# Fitting a Minibinder to a TonB C-Terminal Domain

How can a small protein cover a surface where greasy side chains lie among charged and polar ones? Burying hydrocarbon is favorable, but taking water from a charge is costly unless a partner compensates. Here that surface belongs to a TonB C-terminal domain-containing protein from Sphingomonas, and the binder has 64 residues.

Target sequence: MIALFLALQAAASVVAPPTDWSALPPLRLSTTPDYPALMTQFVHDEVAAGRCAAPPAVAGKVSIKVDMVVLISPSGDTLRIVPKAINCPTVEQFAAGVVQKAARGNLAGAPPASDSWYRTGMTLSW

Starting binder: SEPEENFKEIDRLFNELVAKKASPKILKALEKIIEYLLSDGDSDDPDGQESIIRILREYLKRLN

Predicted starting complex, target first:
């Protein structure tokens, strides 16, 4: 009796992020967040210390892009955020935290009908 | 996790970084990050606390 109910409630895992991010809808926020200048300072210091490799400068600027996918519930909550691996784990996790904070109570439009993945990112330049 | 448990874990992880002799510059940067992610005093939403825990754990894993 109990095992039958558990089998009926088995659902596909929503823990693993999608492997193809290009088809995901973009995460849209109601207000544009004011990301802190300390994020740029932090990333700059990680690169300067050799803990993070930055791509070559383009037009005199160095840029790091942290692409992310975000799992959003029907209540508008962020259930999971997964940054793309760029060999800068500390930068990856900080960028994810900044986006998670910015998204709290700030989603544009209606939340999804079921747990759904969205695409977003952060670009830091100096 | 419960906010009290998350604050205890943040404290434990930060103290572990101190014990592992993380540089003063790194510790100061982490304090600013912690202050930012905990700003607006959202004690009913653990997301900022959990983000800090993930950051501190990554630093412990990769810091010499």

All structures and binding changes come from computation rather than laboratory measurement. Each candidate makes replacements in the best binder so far, called the reference, and is ranked against it.

## Candidate 1

Problem: Is the D42F variant predicted to bind less or more avidly than the starting reference?

Solution: More avidly. The loop aspartate forms a salt bridge with target R104, whereas phenylalanine lies against target Q100, K101 and R104. These polar residues have hydrocarbon stems, which probably suit the ring. D42F is carried forward.

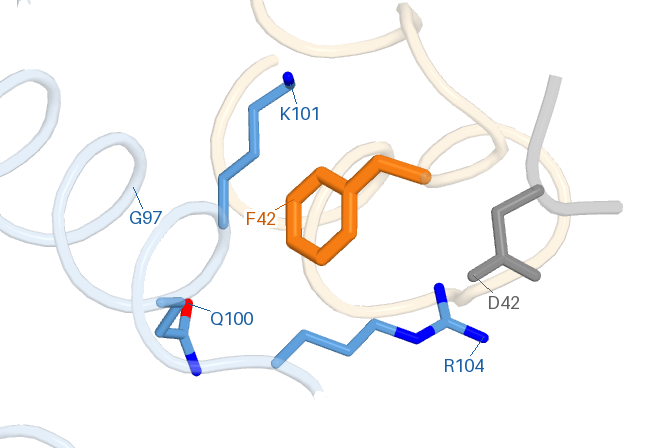
D42F beside target Q100, K101 and R104, with the old side chain gray, the new one orange and target residues blue. Throughout, dashed lines are the polar contacts of just the one model drawn; some don't hold up in repeat predictions, and the text doesn't count them.

## Candidate 2

Problem: Up, down, or flat: how does A29M+R62V affect predicted binding?

Solution: Up. In helix 2, alanine has no steady contact, while methionine reaches target L38, Q41 and F42, plausibly covering more greasy surface. In helix 3, valine touches target R51 as arginine does. Binder L37 loses target F94. Both replacements enter the reference, their separate effects unresolved.

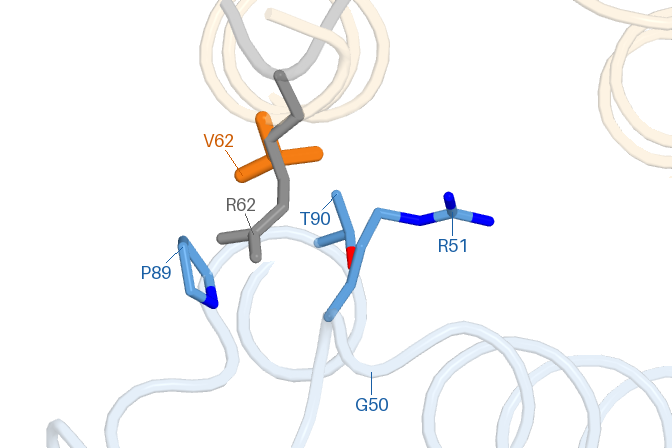
R62V near target R51, P89 and T90.

## Candidate 3

Problem: I55Y: good idea or bad idea for binding?

Solution: Bad idea; predicted binding drops. This helix 3 isoleucine rests on target Q93 and F94. Tyrosine additionally touches target F42 and T90, but its bulk or hydroxyl may fit poorly. The reference keeps I55.

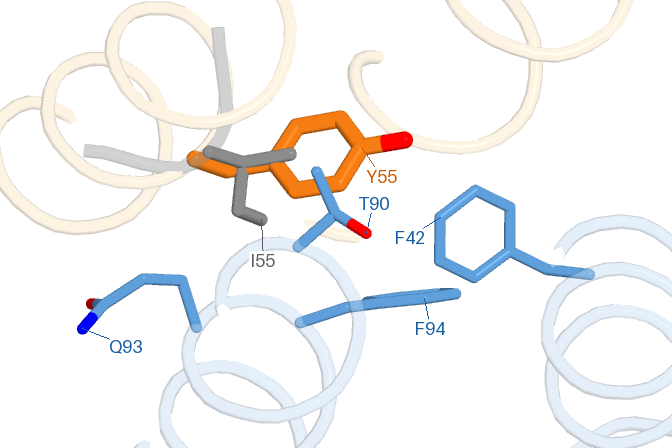
I55Y among target F42, T90, Q93 and F94.

## Candidate 4

Problem: Is I26W+I33T, in helix 2, a gain-of-affinity change?

Solution: No, predicted affinity falls sharply. Tryptophan leans on target R51, which binder I26 only grazes. Binder I33 meets target F42 and F94, but threonine retains only F94, and binder K25 loses its salt bridge to target D45. A hydroxyl in an aromatic patch may be costly, though neither replacement is tested alone. Both are dropped.

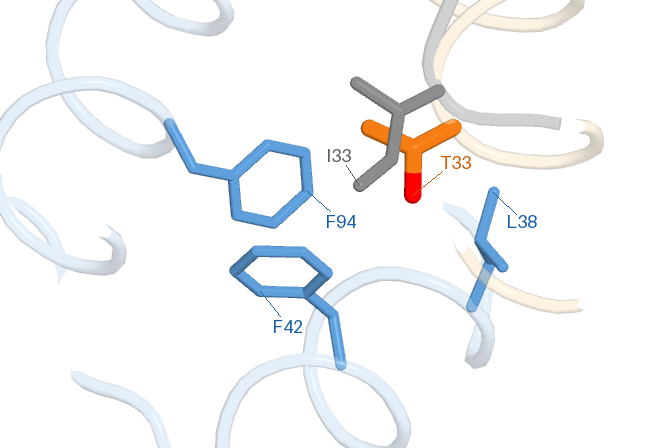
I33T facing target L38, F42 and F94.

## Candidate 5

Problem: Should we expect I33V+R54K+E58D to bind less or more avidly than the reference?

Solution: Far less avidly. In the reference, binder I33 touches target F42 and F94. On helix 3, R54 hydrogen-bonds to target Q93 and E58 rests on target P89 and T90. Shortening all three may loosen the fit, but the candidate cannot be placed reliably, so its contacts are unknown. The reference stands.

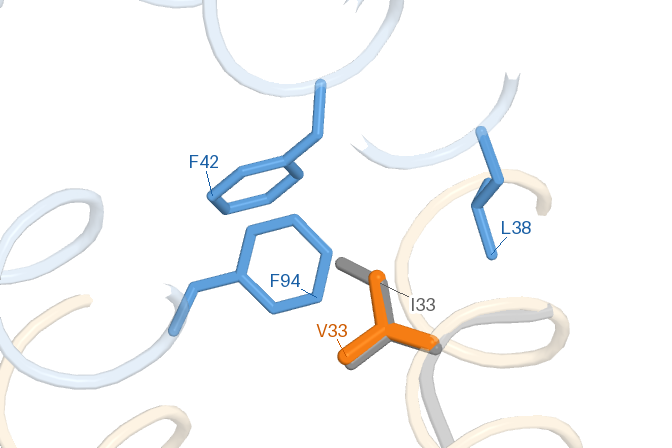
I33V with target L38, F42 and F94.

## Candidate 6

Problem: Does D40W+D47T send computed binding up, down, or leave it flat?

Solution: Far down. Loop residue D40 trades its salt bridge with target K101 for tryptophan packing against target K101 and R104, while binder F42 loses R104. At helix 3 position 47, both side chains touch target Q100. The lost charge pair and competition between rings are possible causes. Neither replacement is kept.

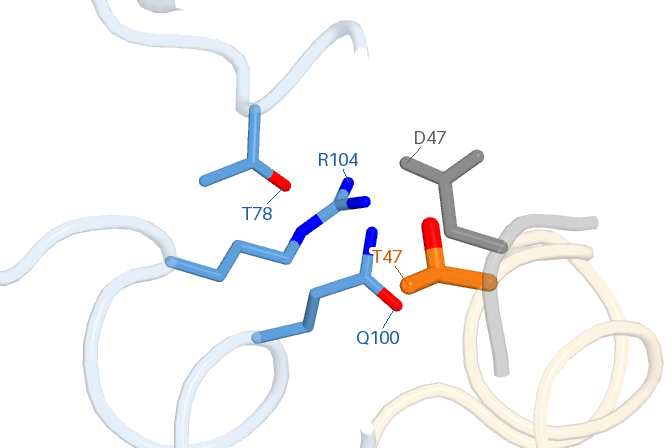
D47T near target T78, Q100 and R104.

## Candidate 7

Problem: How about D47I+G48I+R54A in helix 3: good or bad for binding?

Solution: Good; predicted affinity rises greatly. Binder D47 touches only target Q100, while isoleucine also reaches T78 and I81. Binder G48 has no steady partner, while isoleucine covers target G97, Q100 and K101; the target's glycine, lacking a side chain, probably leaves room for it. Binder A54 still touches target Q93, without arginine's hydrogen bond.

Elsewhere, binder Y36 and L37 gain contact with target F94, and salt bridges to target D45 and K101 disappear. Broader nonpolar packing seems to outweigh the losses, though no single replacement can be credited. All three are carried forward.

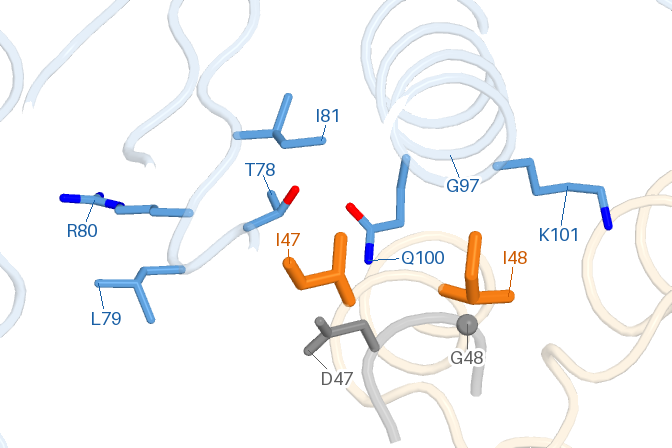
D47I+G48I beside target T78, I81, G97, Q100 and K101.

## Candidate 8

Problem: Is V62R a gain-of-affinity replacement?

Solution: Yes, modelled affinity improves. The restored helix 3 arginine keeps valine's contact with target R51 and adds a salt bridge to target E46, apparently outweighing repulsion from R51. Binder S51 also gains a hydrogen bond to the backbone of target Q93, and binder I55 reaches target T90. This becomes the reference.

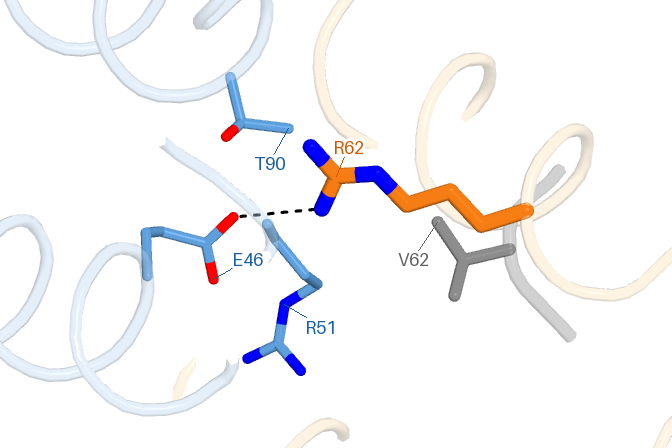
V62R with target E46, R51 and T90.

## Candidate 9

Problem: Is I33V alone predicted to bind less or more avidly than the reference?

Solution: About equally avidly. Valine retains target F42 and F94, although both it and binder M29 lose target L38. Nonpolar contact with the rings may be what matters most here. The reference keeps I33.

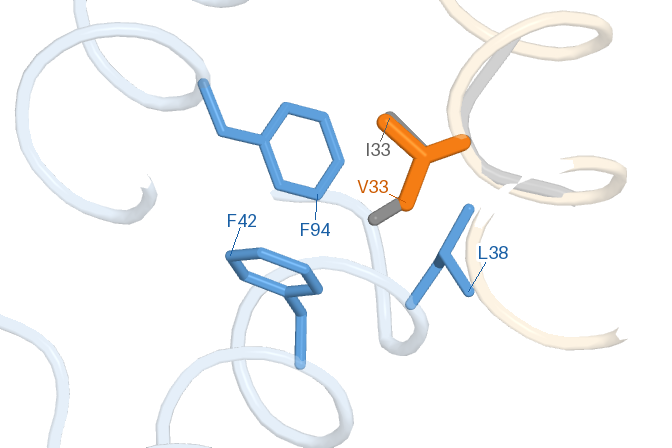
I33V against target L38, F42 and F94.

## Candidate 10

Problem: Answer up, down, or flat: what does E2L+D45E do to predicted binding?

Solution: Flat. Position 2, in helix 1, has no steady contact either way. In the loop, glutamate preserves aspartate's hydrogen bond to target Q100 and salt bridge to target R104, suggesting that either acid serves. The reference is unchanged.

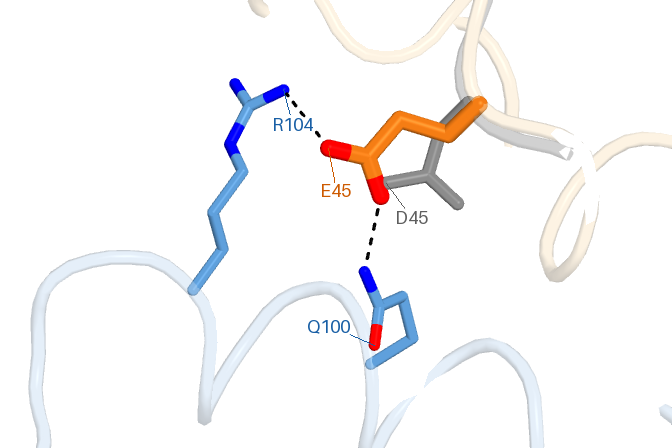
D45E beside target Q100 and R104.

## Candidate 11

Problem: E5F+A54T+R62T: good idea or bad?

Solution: Bad; computed binding drops. Position 5, in helix 1, stays out of steady contact, and position 54 still touches target Q93. Binder T62 only brushes target R51 and lacks arginine's salt bridge to target E46. That loss is a plausible cause, though binder M29 and I47 also lose target L38 and I81, respectively. The candidate is set aside.

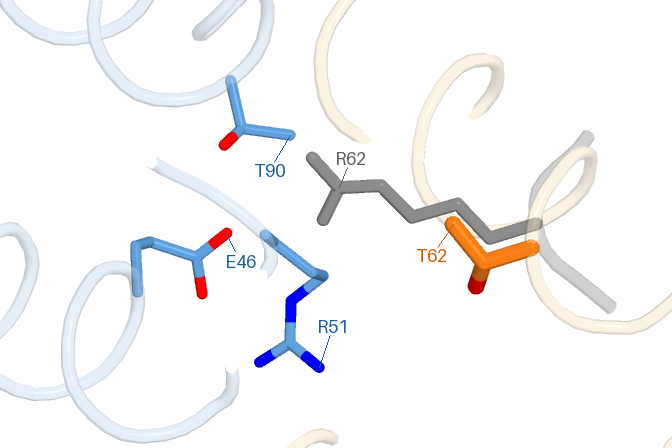
R62T near target E46, R51 and T90.

## Candidate 12

Problem: Does E5S+L37Q+I55K bring a gain in affinity?

Solution: No, it greatly reduces predicted affinity, and no dependable bound arrangement emerges. In the reference, E5 has no steady partner, helix 2 residue L37 covers target F94 and G97, and I55 covers target T90, Q93 and F94. An amide and a charge probably suit this hydrophobic center poorly. Nothing is carried forward.

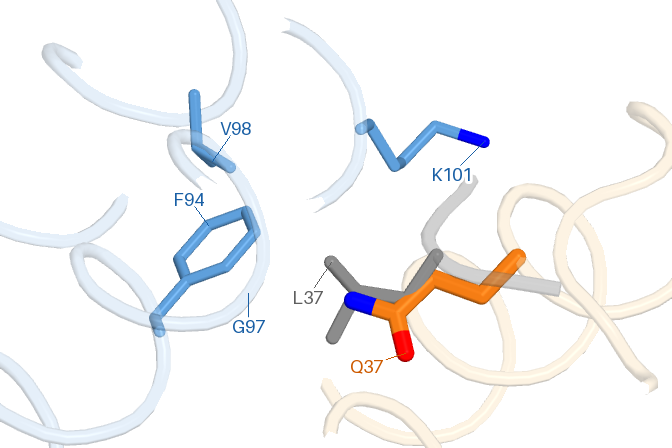
L37Q, laid onto the reference's pose, with target F94, G97, V98 and K101.

## Candidate 13

Problem: Would you expect S1N to bind less or more avidly than the reference?

Solution: About equally, by prediction. Neither serine nor asparagine at the binder's amino terminus holds a lasting target contact. The reference stays.

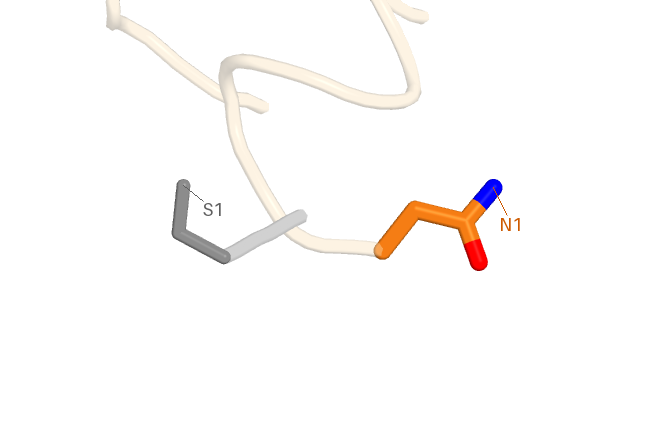
S1N, with the old binder laid onto the new pose and no target residue close enough to draw.

## Candidate 14

Problem: Up, down, or flat: where does I55D take modelled binding?

Solution: Steeply down. Aspartate keeps target T90 and Q93 but loses F94. Binder Y36, I48 and E58 also lose packing, and new contacts elsewhere fail to compensate. Burying a carboxylate near an aromatic patch is probably expensive. I55 remains.

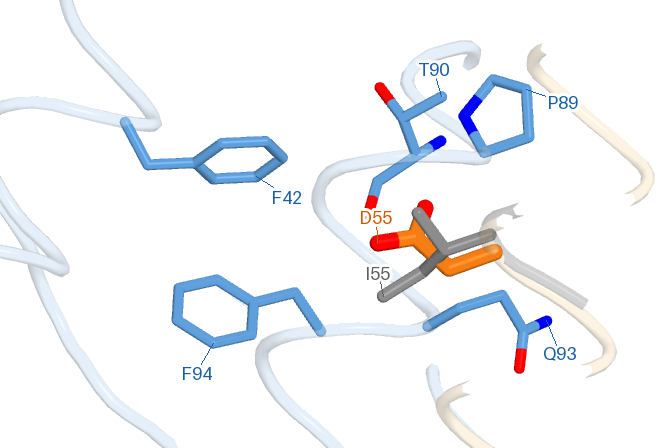
I55D among target F42, T90, Q93 and F94.

## Candidate 15

Problem: E2R: good idea or bad idea for binding?

Solution: Neither, really; predicted binding holds steady. This helix 1 position has no regular target partner with either charge. Binder M29 loses target L38 without evident cost. The reference keeps E2.

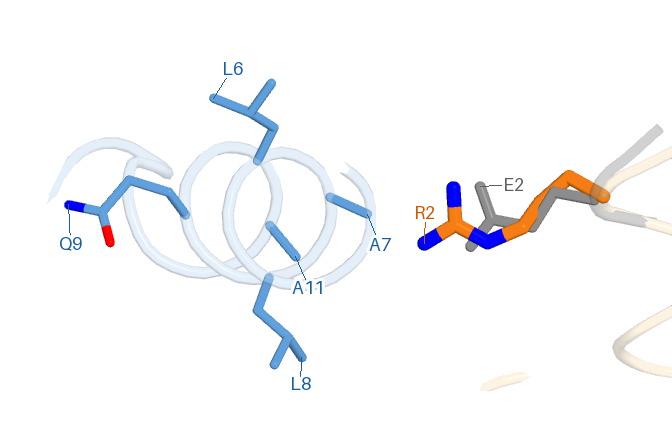
E2R with target L6, A7, L8, Q9 and A11.

## Candidate 16

Problem: Is E2I a gain-of-affinity replacement?

Solution: No, computed affinity is essentially unchanged. Isoleucine finds no steadier contact than glutamate, and binder M29 again slips from target L38. The reference stands.

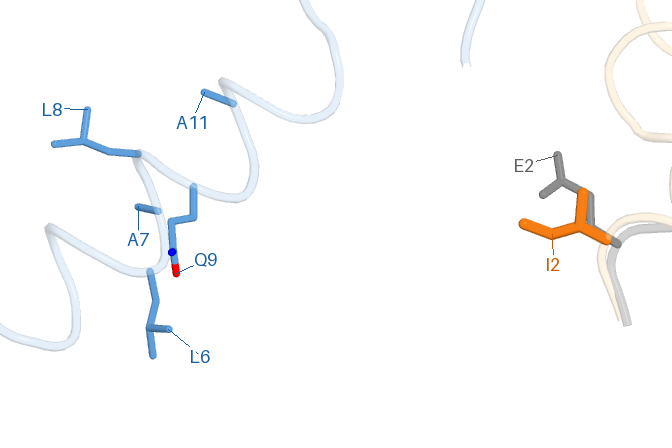
E2I with target L6, A7, L8, Q9 and A11.

## Candidate 17

Problem: Is binder variant F42Q+I47F+E58V predicted to bind less or more avidly than the reference?

Solution: Less avidly. The loop glutamine keeps target K101 and R104 and adds a hydrogen bond to K101's backbone. In helix 3, F47 exchanges target T78 for A96, while V58 retains target P89 and T90. Binder D45 loses its salt bridge to target R104, and binder S51 its hydrogen bond to target Q93. These indirect losses may explain the decline, but cannot be assigned to one replacement. None is kept.

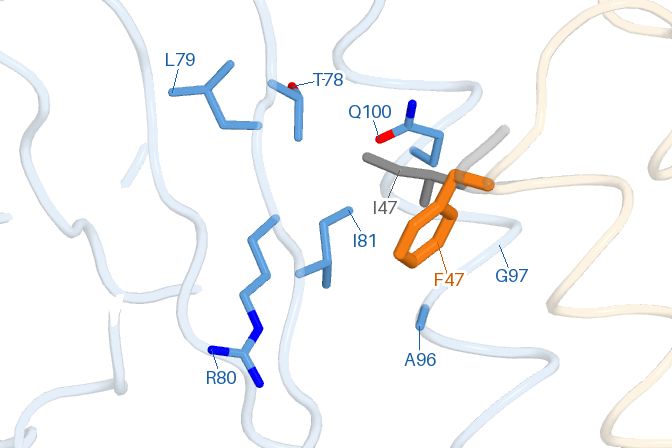
I47F near target T78, I81, A96 and Q100.

## What the target wants

The best design is candidate 8, which carries A29M+D42F+D47I+G48I+R54A and is predicted to bind far better than the start.

Final binder: SEPEENFKEIDRLFNELVAKKASPKILKMLEKIIEYLLSDGFSDDPIIQESIIAILREYLKRLN

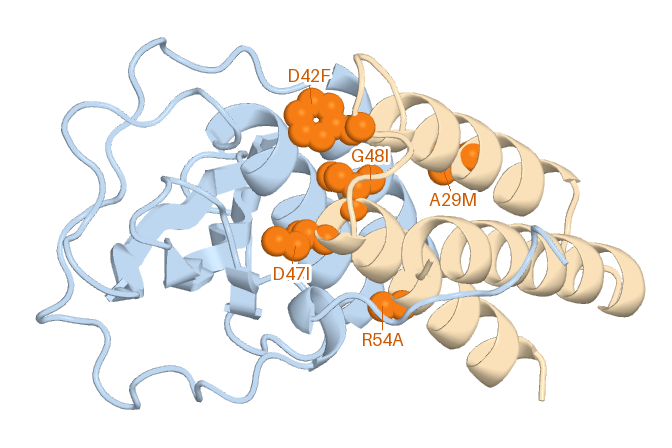
The final complex, with the target pale blue, the binder pale orange and side chains that differ from the start as orange spheres.

The predictions favor a hydrophobic center, with binder M29, I33, Y36, L37 and I55 covering the patch around target L38, F42 and F94. Position 55 prefers isoleucine to tyrosine or aspartate, while position 33 tolerates valine. The favored packing extends through isoleucines at 47 and 48 toward target I81 and G97, and through phenylalanine at 42 onto target K101 and R104.

Around this center, they favor complementary charges: an acid at binder 45 for target R104, and arginine at 62 for target E46. Binder positions 1 and 2 appear indifferent to the replacements tried. The predictions argue against charge or a bulky ring at 55, and more tentatively against polar residues at 33 and 37 or tryptophan at 40.